The feature that stood out in this site was a tyrosine in one of the target's helices, which four side chains of the starting binder touched at once. It belonged to a SWIM-type domain-containing protein from Saccharolobus, and the sequence used may cover only one domain of it. The binder was a 67-residue minibinder of three helices. A structure prediction model generated both the structures and the binding outcomes described here; none of them was measured.

Target sequence: MEDYRIQIKARKAVKEKRYINIRSSDGIFSIFIYLGKSQDYIVTSNACTCPSYLFNVILKKKHKYCYHIIGLKYALTAEQITRIMLPINEIRDILIDIYAYGKSLKLRKLMSRKENDFE

Starting binder sequence: NKFFKIMIKILKEFLDDVLTKSSKTKYKDYREEIKKKFKELQDELEKLKGQRSLQIIAVLKDLFNIE

Predicted complex (target, then binder):
């Protein structure tokens, strides 16, 4: 039951194109961001900054992954990830904003403009 | 608030160090330097018990292959 709901949410997230890959300009550093409706999450293969990862994975140990992580795995397989390149200092600022405030307005502005340019 | 600013400063210093150095040729001692700096970050964030501290620690461990 829970596993089914997590998979549904993960597939919906991929369909809605919520996964962003940010690469440094030199191509060496790469990170994934989940763009939520009002919150952004830093996501890796095994971890996520979302509340579900804290409560259901770290503390309660109820799940191995939150749906944001499972969705990343699906998005990678389906190649449904928006990729952008930024200088390393801008990537740092985005990560700090997500940690500190739960979202990056810089990233959200970039994705709004990127969507318009991406035709 | 004071905790919030301290947590931001600590994370920023870690990211500045690690991200600028991770683009260079790697030595064994560079990887040990990252582990040492990460341990210091982890200890300070856990003391402050800030919002998202446990999750950011887990993300950074995974991102930099730290056990």
């Amino acid at each position: 039951m829970e596993d089914y709901r997590i998979q549904i949410k993960a597939r919906k997230a991929v369909k809605e194109k919520r996964y962003i890959n940010i690469r440094s300009s030199d191509g060496i550093f790469s990170i994934f961001i989940y763009l939520g409706k009002s919150q952004d999450y830093i996501v890796t293969s095994n971890a996520c900054t979302c509340p579900s990862y804290l409560f259901n994975v770290i503390l309660k140990k109820k799940h191995k992954y939150c749906y944001h992580i499972i969705g990343l795995k699906y998005a990678l397989t389906a190649e449904q990830i928006t990729r952008i390149m930024l200088p390393i200092n801008e990537i740092r600022d985005i990560l700090i904003d997500i940690y500190a405030y739960g979202k990056s307005l810089k990233l959200r502005k970039l994705m709004s403009r990127k969507e318009n340019d991406f035709e | 608030n004071k905790f919030f600013k301290i947590m931001i400063k600590i994370l920023k210093e870690f990211l500045d160090d690690v991200l600028t150095k991770s683009s260079k040729t790697k030595y064994k001692d560079y990887r040990e330097e990252i582990k040492k700096k990460f341990k210091e970050l982890q200890d300070e964030l856990e003391k402050l018990k800030g919002q998202r501290s446990l999750q950011i620690i887990a993300v950074l461990k995974d991102l930099f292959n730290i056990e």

The tyrosine was target Tyr99. Binder residues Met7, Leu11, Arg52 and Ile56 lay against it, and the Arg52 side chain also hydrogen-bonded to the target backbone at Tyr99 and Ala100. Elsewhere, helix 1 of the binder ran along target Arg92 and Ile96, with Asp16 forming a salt bridge to Arg92. Helix 3 covered a greasy patch around target Leu54, Ile42 and Phe29, and its Asp62 hydrogen-bonded to target Thr44 and Asn46. Each mutant below was built from the best sequence so far, called the parent sequence.

The first mutant carried S22K, S53N, A58L and L60I. Ser22 had only grazed target Ile28, Ser53 had grazed Tyr99, Ala58 had rested on Tyr53, and Leu60 had no steady contact. Predicted affinity was higher, and all four substitutions were carried forward. Lys22 now lay against Ile28, Asn53 hydrogen-bonded to Tyr99, and Leu58 reached Ile58. The larger or more polar side chains probably helped by filling space and adding a hydrogen bond, though the four effects could not be separated.

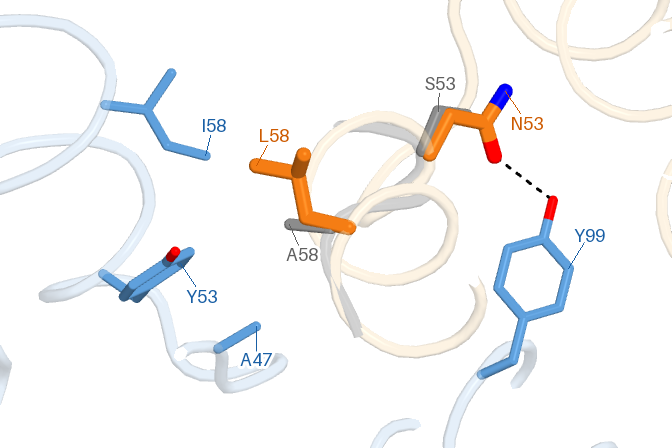
Close-up of A58L and S53N, with the old side chains gray, the new ones orange and target residues Ala47, Tyr53, Ile58 and Tyr99 blue. Throughout, dashed lines are the polar contacts of just the one model drawn; the description keeps to bonds found in a majority of the models.

The next mutant combined V59D and E67N. Val59, on helix 3, had sat among target Ile42, Ala47 and Cys48, while Glu67, at the chain's end, had touched nothing steadily. Computed binding went down sharply, and the parent sequence stayed. The model gave no reliable placement for the mutant, so there were no new contacts to read. A likely reason is that a charged aspartate was poorly suited to a mostly greasy pocket.

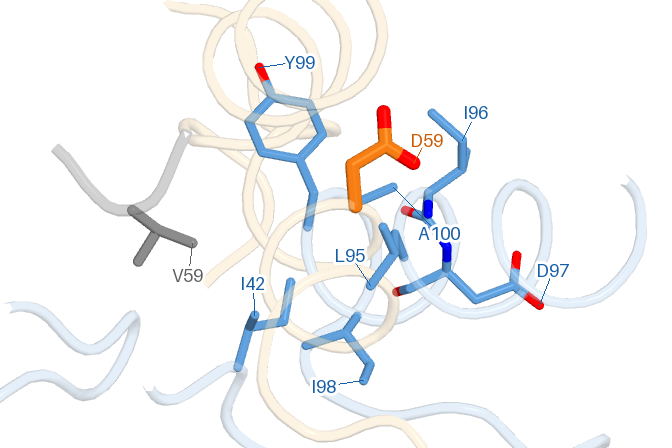
Close-up of V59D laid onto the earlier design's pose, with target residues Ile42, Leu95, Ile96, Asp97, Ile98, Tyr99 and Ala100.

L15I and K22L came next, both on helix 1. Leu15 had touched target Arg92, Leu95 and Ile96, and Lys22 had lain against Ile28. By the model, this mutant was far less likely to bind, and it was dropped. Ile15 lost Leu95 but kept the other two contacts, and Leu22 still met Ile28. Arg52 and Gln55 also lost some hydrogen bonds to the target backbone. The local changes were too small to explain so large a drop.

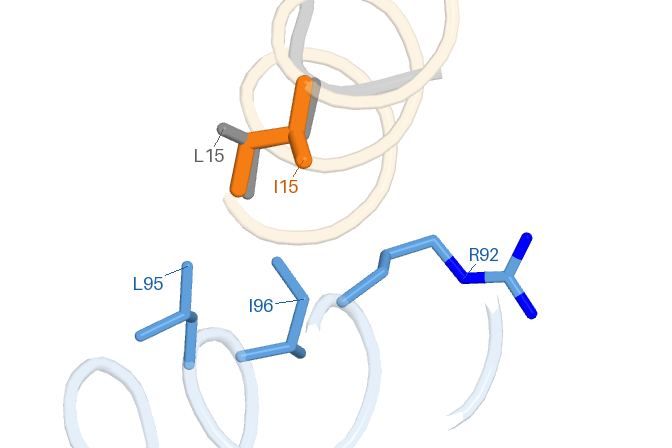
Close-up of L15I, with target residues Arg92, Leu95 and Ile96.

Another mutant held L19F, R52K, L54Q and L58Q. Leu19 had touched target Phe29 and Ile88; Arg52 had hydrogen-bonded to the backbone of Ile98, Tyr99 and Ala100; Leu54 and Leu58 had rested on Leu54 and Ile58 of the target. The modelled interaction became much weaker, and the parent sequence was kept. No trustworthy pose came back. Placing two polar glutamines against greasy target residues may have contributed, but any of the four could have been responsible.

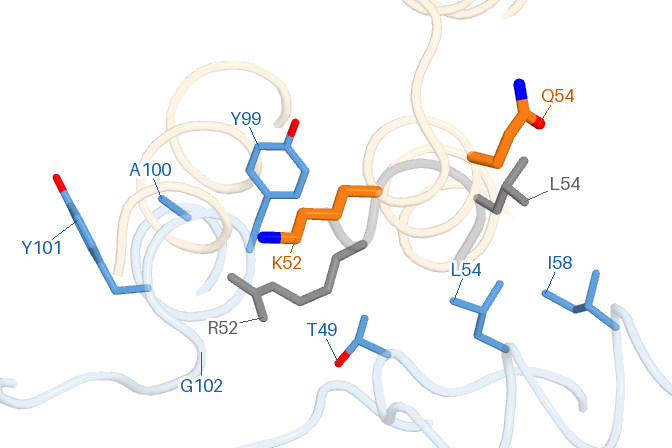
Close-up of R52K and L54Q laid onto the earlier design's pose, with target residues Thr49, Leu54, Ile58, Tyr99, Ala100, Tyr101 and Gly102.

F4I was paired with L58A, which restored the starting residue at position 58. Phe4, near the start of helix 1, had covered target Ala100 and Tyr101, and Leu58 had met Ile58. Predicted affinity was essentially unchanged, so the parent sequence stayed. Ile4 held the same two target residues, and Ala58 returned to Tyr53. Both replacements were still greasy, which may be why little was lost.

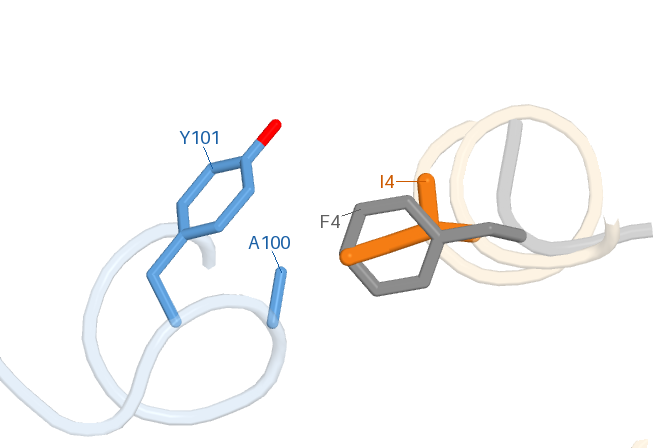
Close-up of F4I, with target residues Ala100 and Tyr101.

L19F returned, this time beside L54M. Leu19 had touched target Phe29 and Ile88, and the binder's Leu54 had sat on the target's own Leu54. The modelled interface deteriorated, and neither substitution was kept. Phe19 held its two contacts and added Arg92, whereas Met54 only brushed Ile58. The weakened contact at position 54 was the more visible loss, perhaps because methionine's longer, more flexible chain fitted less well.

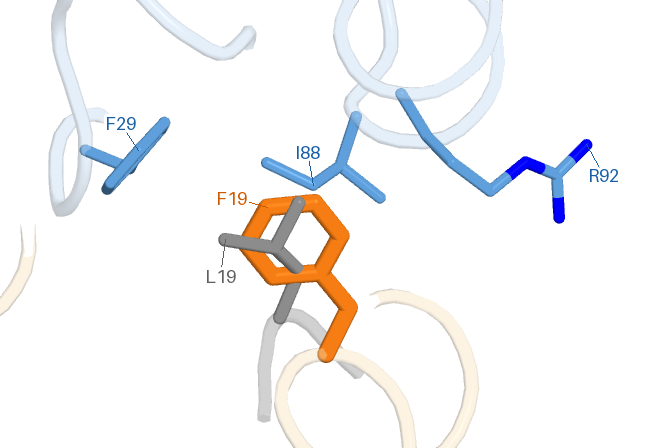
Close-up of L19F, with target residues Phe29, Ile88 and Arg92.

L45I and R52W were tried together. Leu45, on helix 2, had just grazed target Tyr99, while Arg52, in the loop before helix 3, had made its three backbone hydrogen bonds and lain against Tyr99. Computed binding fell a long way, and the parent sequence was retained. Trp52 only skimmed target Leu54, and Ile45 touched nothing steadily. Tryptophan is large and aromatic but cannot replace arginine's charge or its several hydrogen bonds, a probable cause of the drop.

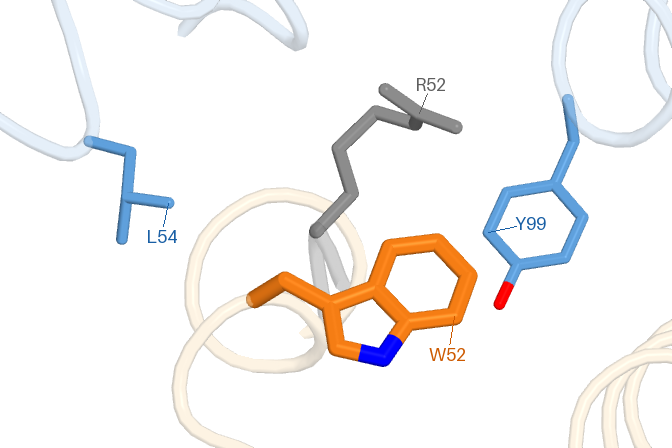
Close-up of R52W, with the old binder laid onto the new pose and target residues Leu54 and Tyr99.

F4I came back with D62E. Phe4 had covered target Ala100 and Tyr101; Asp62, on helix 3, had hydrogen-bonded to Thr44 and Asn46 and to the backbone of Asn46. This mutant was less likely to bind, by the model, and was not carried forward. Glu62 kept a hydrogen bond to Asn46 and gained contact with Ala47, but lost the other hydrogen bonds, while Ile4 now barely met Tyr99 and Ala100. The longer acid probably suited this spot less well, although F4I may have shared in the loss.

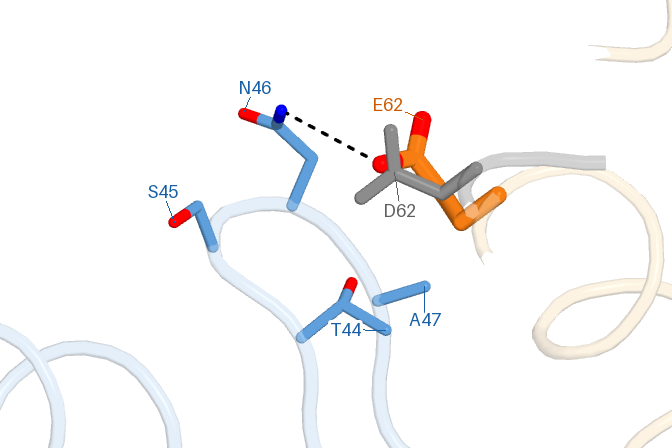
Close-up of D62E, with target residues Thr44, Ser45, Asn46 and Ala47.

In the L11I and R52M mutant, Leu11 had started in contact with target Ile96 and Tyr99, and Arg52 with its usual backbone partners and Tyr99. Predicted affinity was far lower, and the parent sequence stood. Ile11 kept Tyr99 but lost Ile96, and Met52 found no steady partner. Methionine has no charge and cannot donate the hydrogen bonds arginine can, which is the likeliest reason.

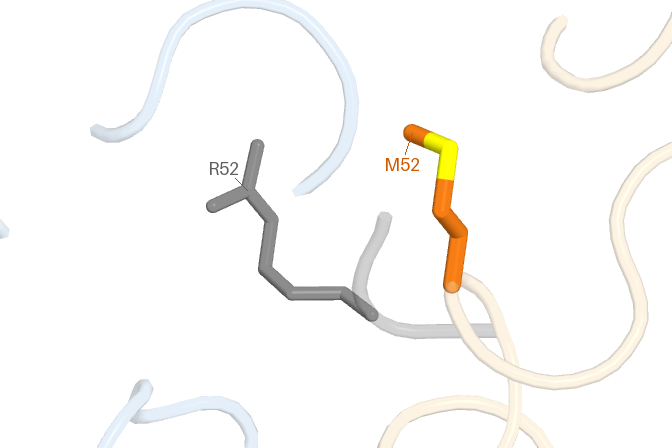
Close-up of R52M, with the old binder laid onto the new pose and no target residue close enough to be drawn.

K12E and F64Y followed. Lys12, on helix 1, had lain along target Arg92, and Phe64, near the end of helix 3, had rested on Phe29. The modelled interaction weakened greatly, and the parent sequence was kept. With no dependable pose, the contacts could not say why. Charge alone did not settle it either, since a glutamate might have been expected to suit Arg92.

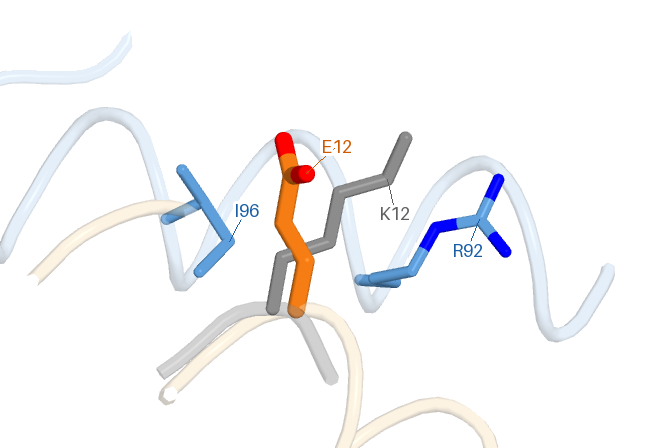
Close-up of K12E, with target residues Arg92 and Ile96.

K12R was then made alongside T25G. Lys12 had again lain along target Arg92, and Thr25, in the loop after helix 1, had touched nothing steadily. The modelled interface improved, and both substitutions joined the parent sequence. Arg12 formed a salt bridge with target Asp93 and reached Ile96, though its positive charge still sat close to that of Arg92. The new salt bridge probably outweighed that repulsion; Gly25 made no contact, so its share was unknown.

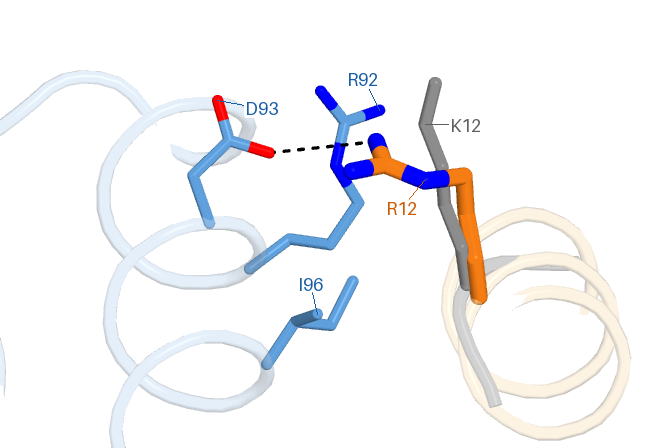
Close-up of K12R, with target residues Arg92, Asp93 and Ile96.

One mutant changed four contact residues: K22Q, R52H, V59I and D62S. Lys22 had touched target Ile28 and Phe29 and hydrogen-bonded to the backbone of Ile28. Arg52 had held the backbone from Ile98 to Ala100, Val59 had sat among Ile42, Ala47 and Cys48, and Asp62 had bonded with Thr44 and Asn46. Computed binding dropped steeply, and the parent sequence remained. No pose could be trusted. The loss of charge at positions 22 and 62 may have mattered, but the effects could not be divided.

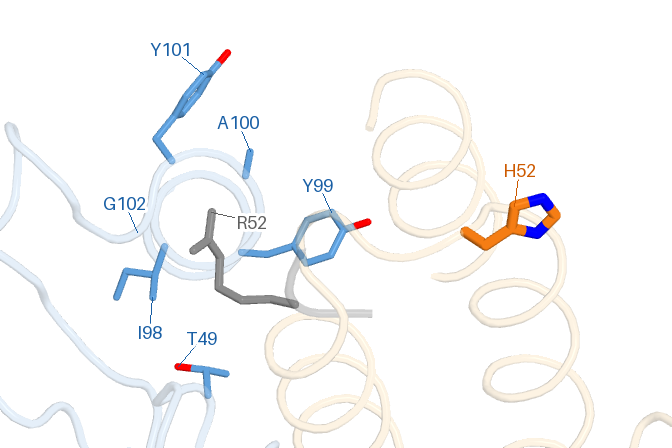
Close-up of R52H laid onto the earlier design's pose, with target residues Thr49, Ile98, Tyr99, Ala100, Tyr101 and Gly102.

L54I and F64Y both fell on helix 3. Leu54 had touched target Leu54 and Ile58, and Phe64 had rested on Phe29. By the model, binding was much less likely, and the parent sequence was unchanged. Ile54 lost all steady contact, and Tyr64 only grazed Phe29. Isoleucine is as greasy as leucine but differently shaped, so fit rather than polarity was probably the problem at position 54.

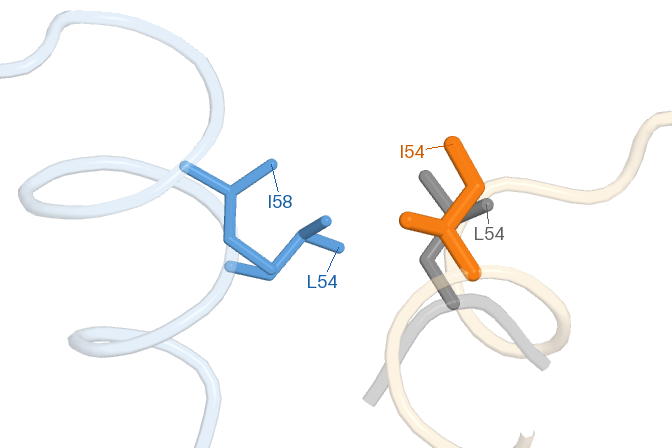
Close-up of L54I, with target residues Leu54 and Ile58.

R12L and L19Y were paired on helix 1. Arg12 had bridged to target Asp93 and touched Ile96, and Leu19 had met Phe29 and Ile88. Predicted affinity was far lower, and both were discarded. The whole binder shifted on the target: Leu12 met Leu95, Ile96 and Tyr99, Tyr19 added Ile28, and Phe4 moved away from Ala100 and Tyr101. Leucine could not keep the salt bridge, a plausible part of the loss.

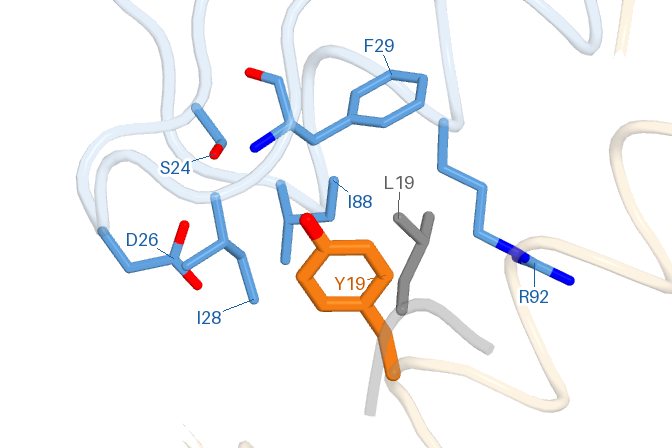
Close-up of L19Y, with target residues Ser24, Asp26, Ile28, Phe29, Ile88 and Arg92.

F4M and F64D altered two aromatic residues. Phe4 had covered target Ala100 and Tyr101, and Phe64 had rested on Phe29. The modelled interface deteriorated badly, and the parent sequence stayed. No reliable pose emerged. A charged aspartate facing a phenylalanine was the likelier weak point, though F4M could not be cleared.

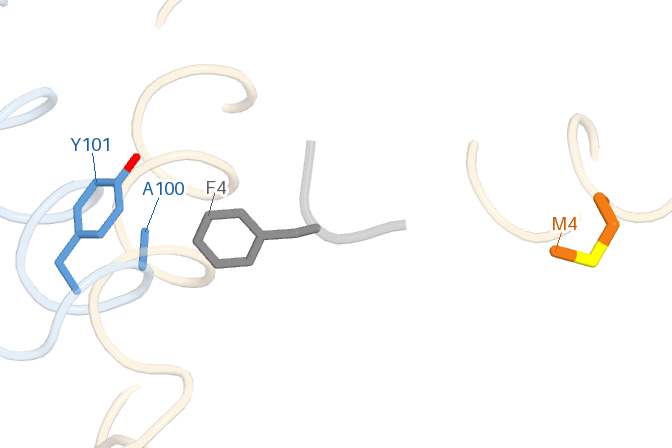
Close-up of F4M laid onto the earlier design's pose, with target residues Ala100 and Tyr101.

L11V was combined with K26R. Leu11 had rested on target Tyr99, and Lys26, at the start of helix 2, had made no steady contact. The modelled interaction grew stronger, and both substitutions were carried forward. Val11 touched Ile96 as well as Tyr99, while Arg26 still met nothing. The smaller greasy side chain may have fitted better here, but a contribution from K26R could not be excluded.

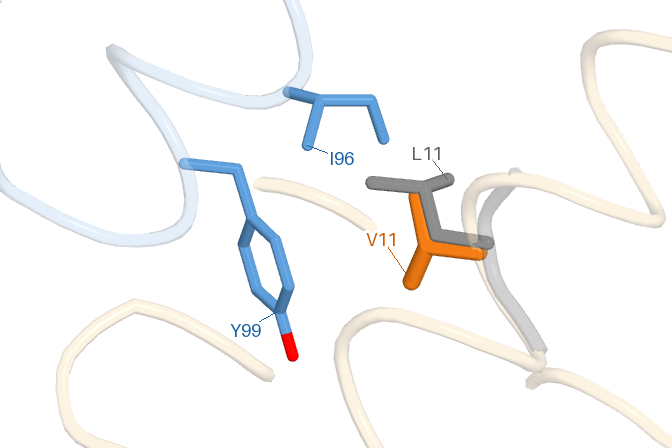
Close-up of L11V, with target residues Ile96 and Tyr99.

L19F was tested once more, now with K5R. Leu19 had touched target Phe29 and Ile88, and Lys5 had no steady contact. Computed binding was about level, so the parent sequence was kept. Phe19 again added Arg92 to its contacts, while Asp16 no longer lay against that arginine. The gain and the loss may have roughly cancelled.

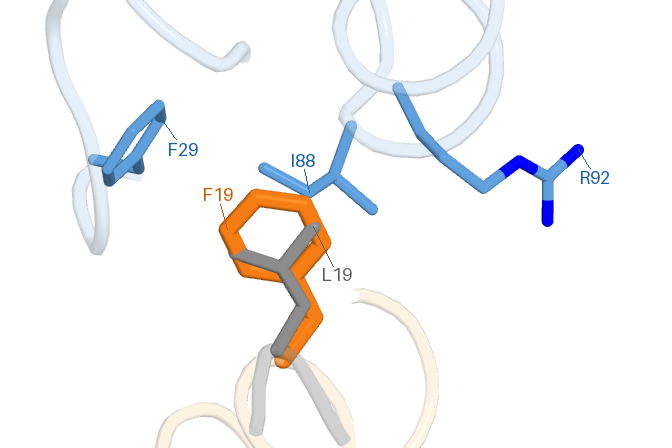
Close-up of L19F, with target residues Phe29, Ile88 and Arg92.

K22L and V59D formed another pair. Lys22 had lain against target Ile28, and Val59 had sat among Ile42, Ala47 and Cys48. Predicted affinity was much lower, and the parent sequence stood. The pose shifted; Asp59 gained a hydrogen bond to Tyr99, and Leu22 only grazed Asp26, Ile28 and Phe29. One hydrogen bond probably did not repay placing a charge among greasy residues.

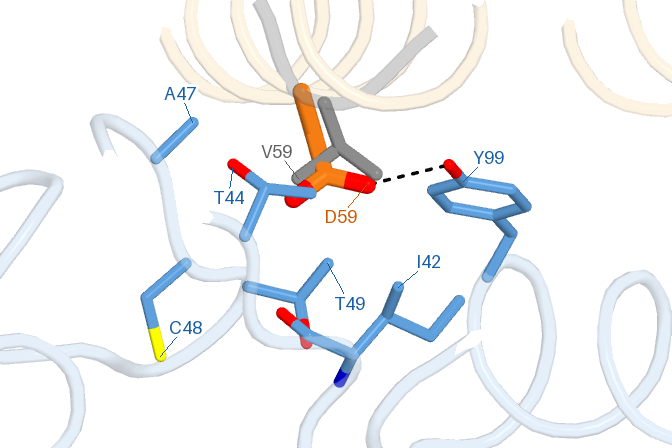
Close-up of V59D, with target residues Ile42, Thr44, Ala47, Cys48, Thr49 and Tyr99.

The best sequence overall was therefore the parent sequence left by L11V and K26R. It carried S22K, S53N, A58L, L60I, K12R, T25G, L11V and K26R, and its predicted affinity was far higher than that of the starting binder.

Final binder sequence: NKFFKIMIKIVREFLDDVLTKKSKGRYKDYREEIKKKFKELQDELEKLKGQRNLQIILVIKDLFNIE

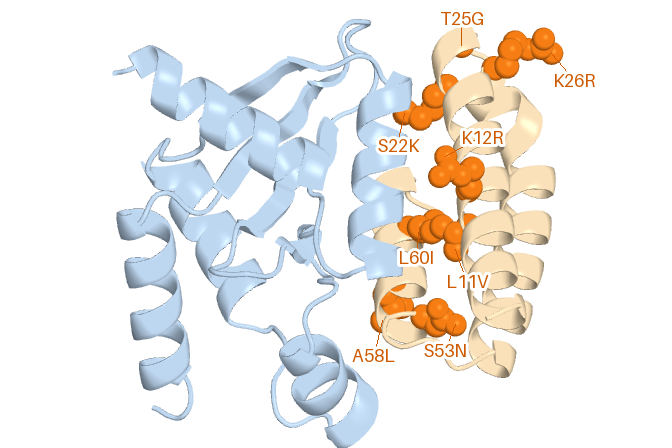
The whole final complex, with the target pale blue, the binder pale orange and the side chains that differ from the start shown as orange spheres.

The predictions favored a binder that gave this target an arginine at position 52, where its side chain could hydrogen-bond to the backbone of target Ile98, Tyr99 and Ala100. Lysine, tryptophan, methionine and histidine all appeared there in much weaker mutants, though always with other substitutions. Position 54 called for leucine against target Leu54 and Ile58; glutamine, methionine and isoleucine all accompanied losses. Position 59 called for a small greasy residue such as valine, and aspartate was best avoided. Aspartate suited position 62, beside target Thr44 and Asn46, better than glutamate or serine appeared to.

On helix 1, arginine at position 12 could pair with target Asp93, and valine at position 11 suited Ile96 and Tyr99. Lysine at position 22 looked preferable to leucine, which appeared in two much weaker pairs. Some positions were more forgiving: phenylalanine at 19 was tolerated in one pairing, as were isoleucine at 4 and alanine at 58 together. Phenylalanine at 64 was the safer choice against target Phe29, since tyrosine and aspartate appeared only in much weaker mutants. Because every mutant carried at least two substitutions, these preferences remain inferences, best checked one substitution at a time.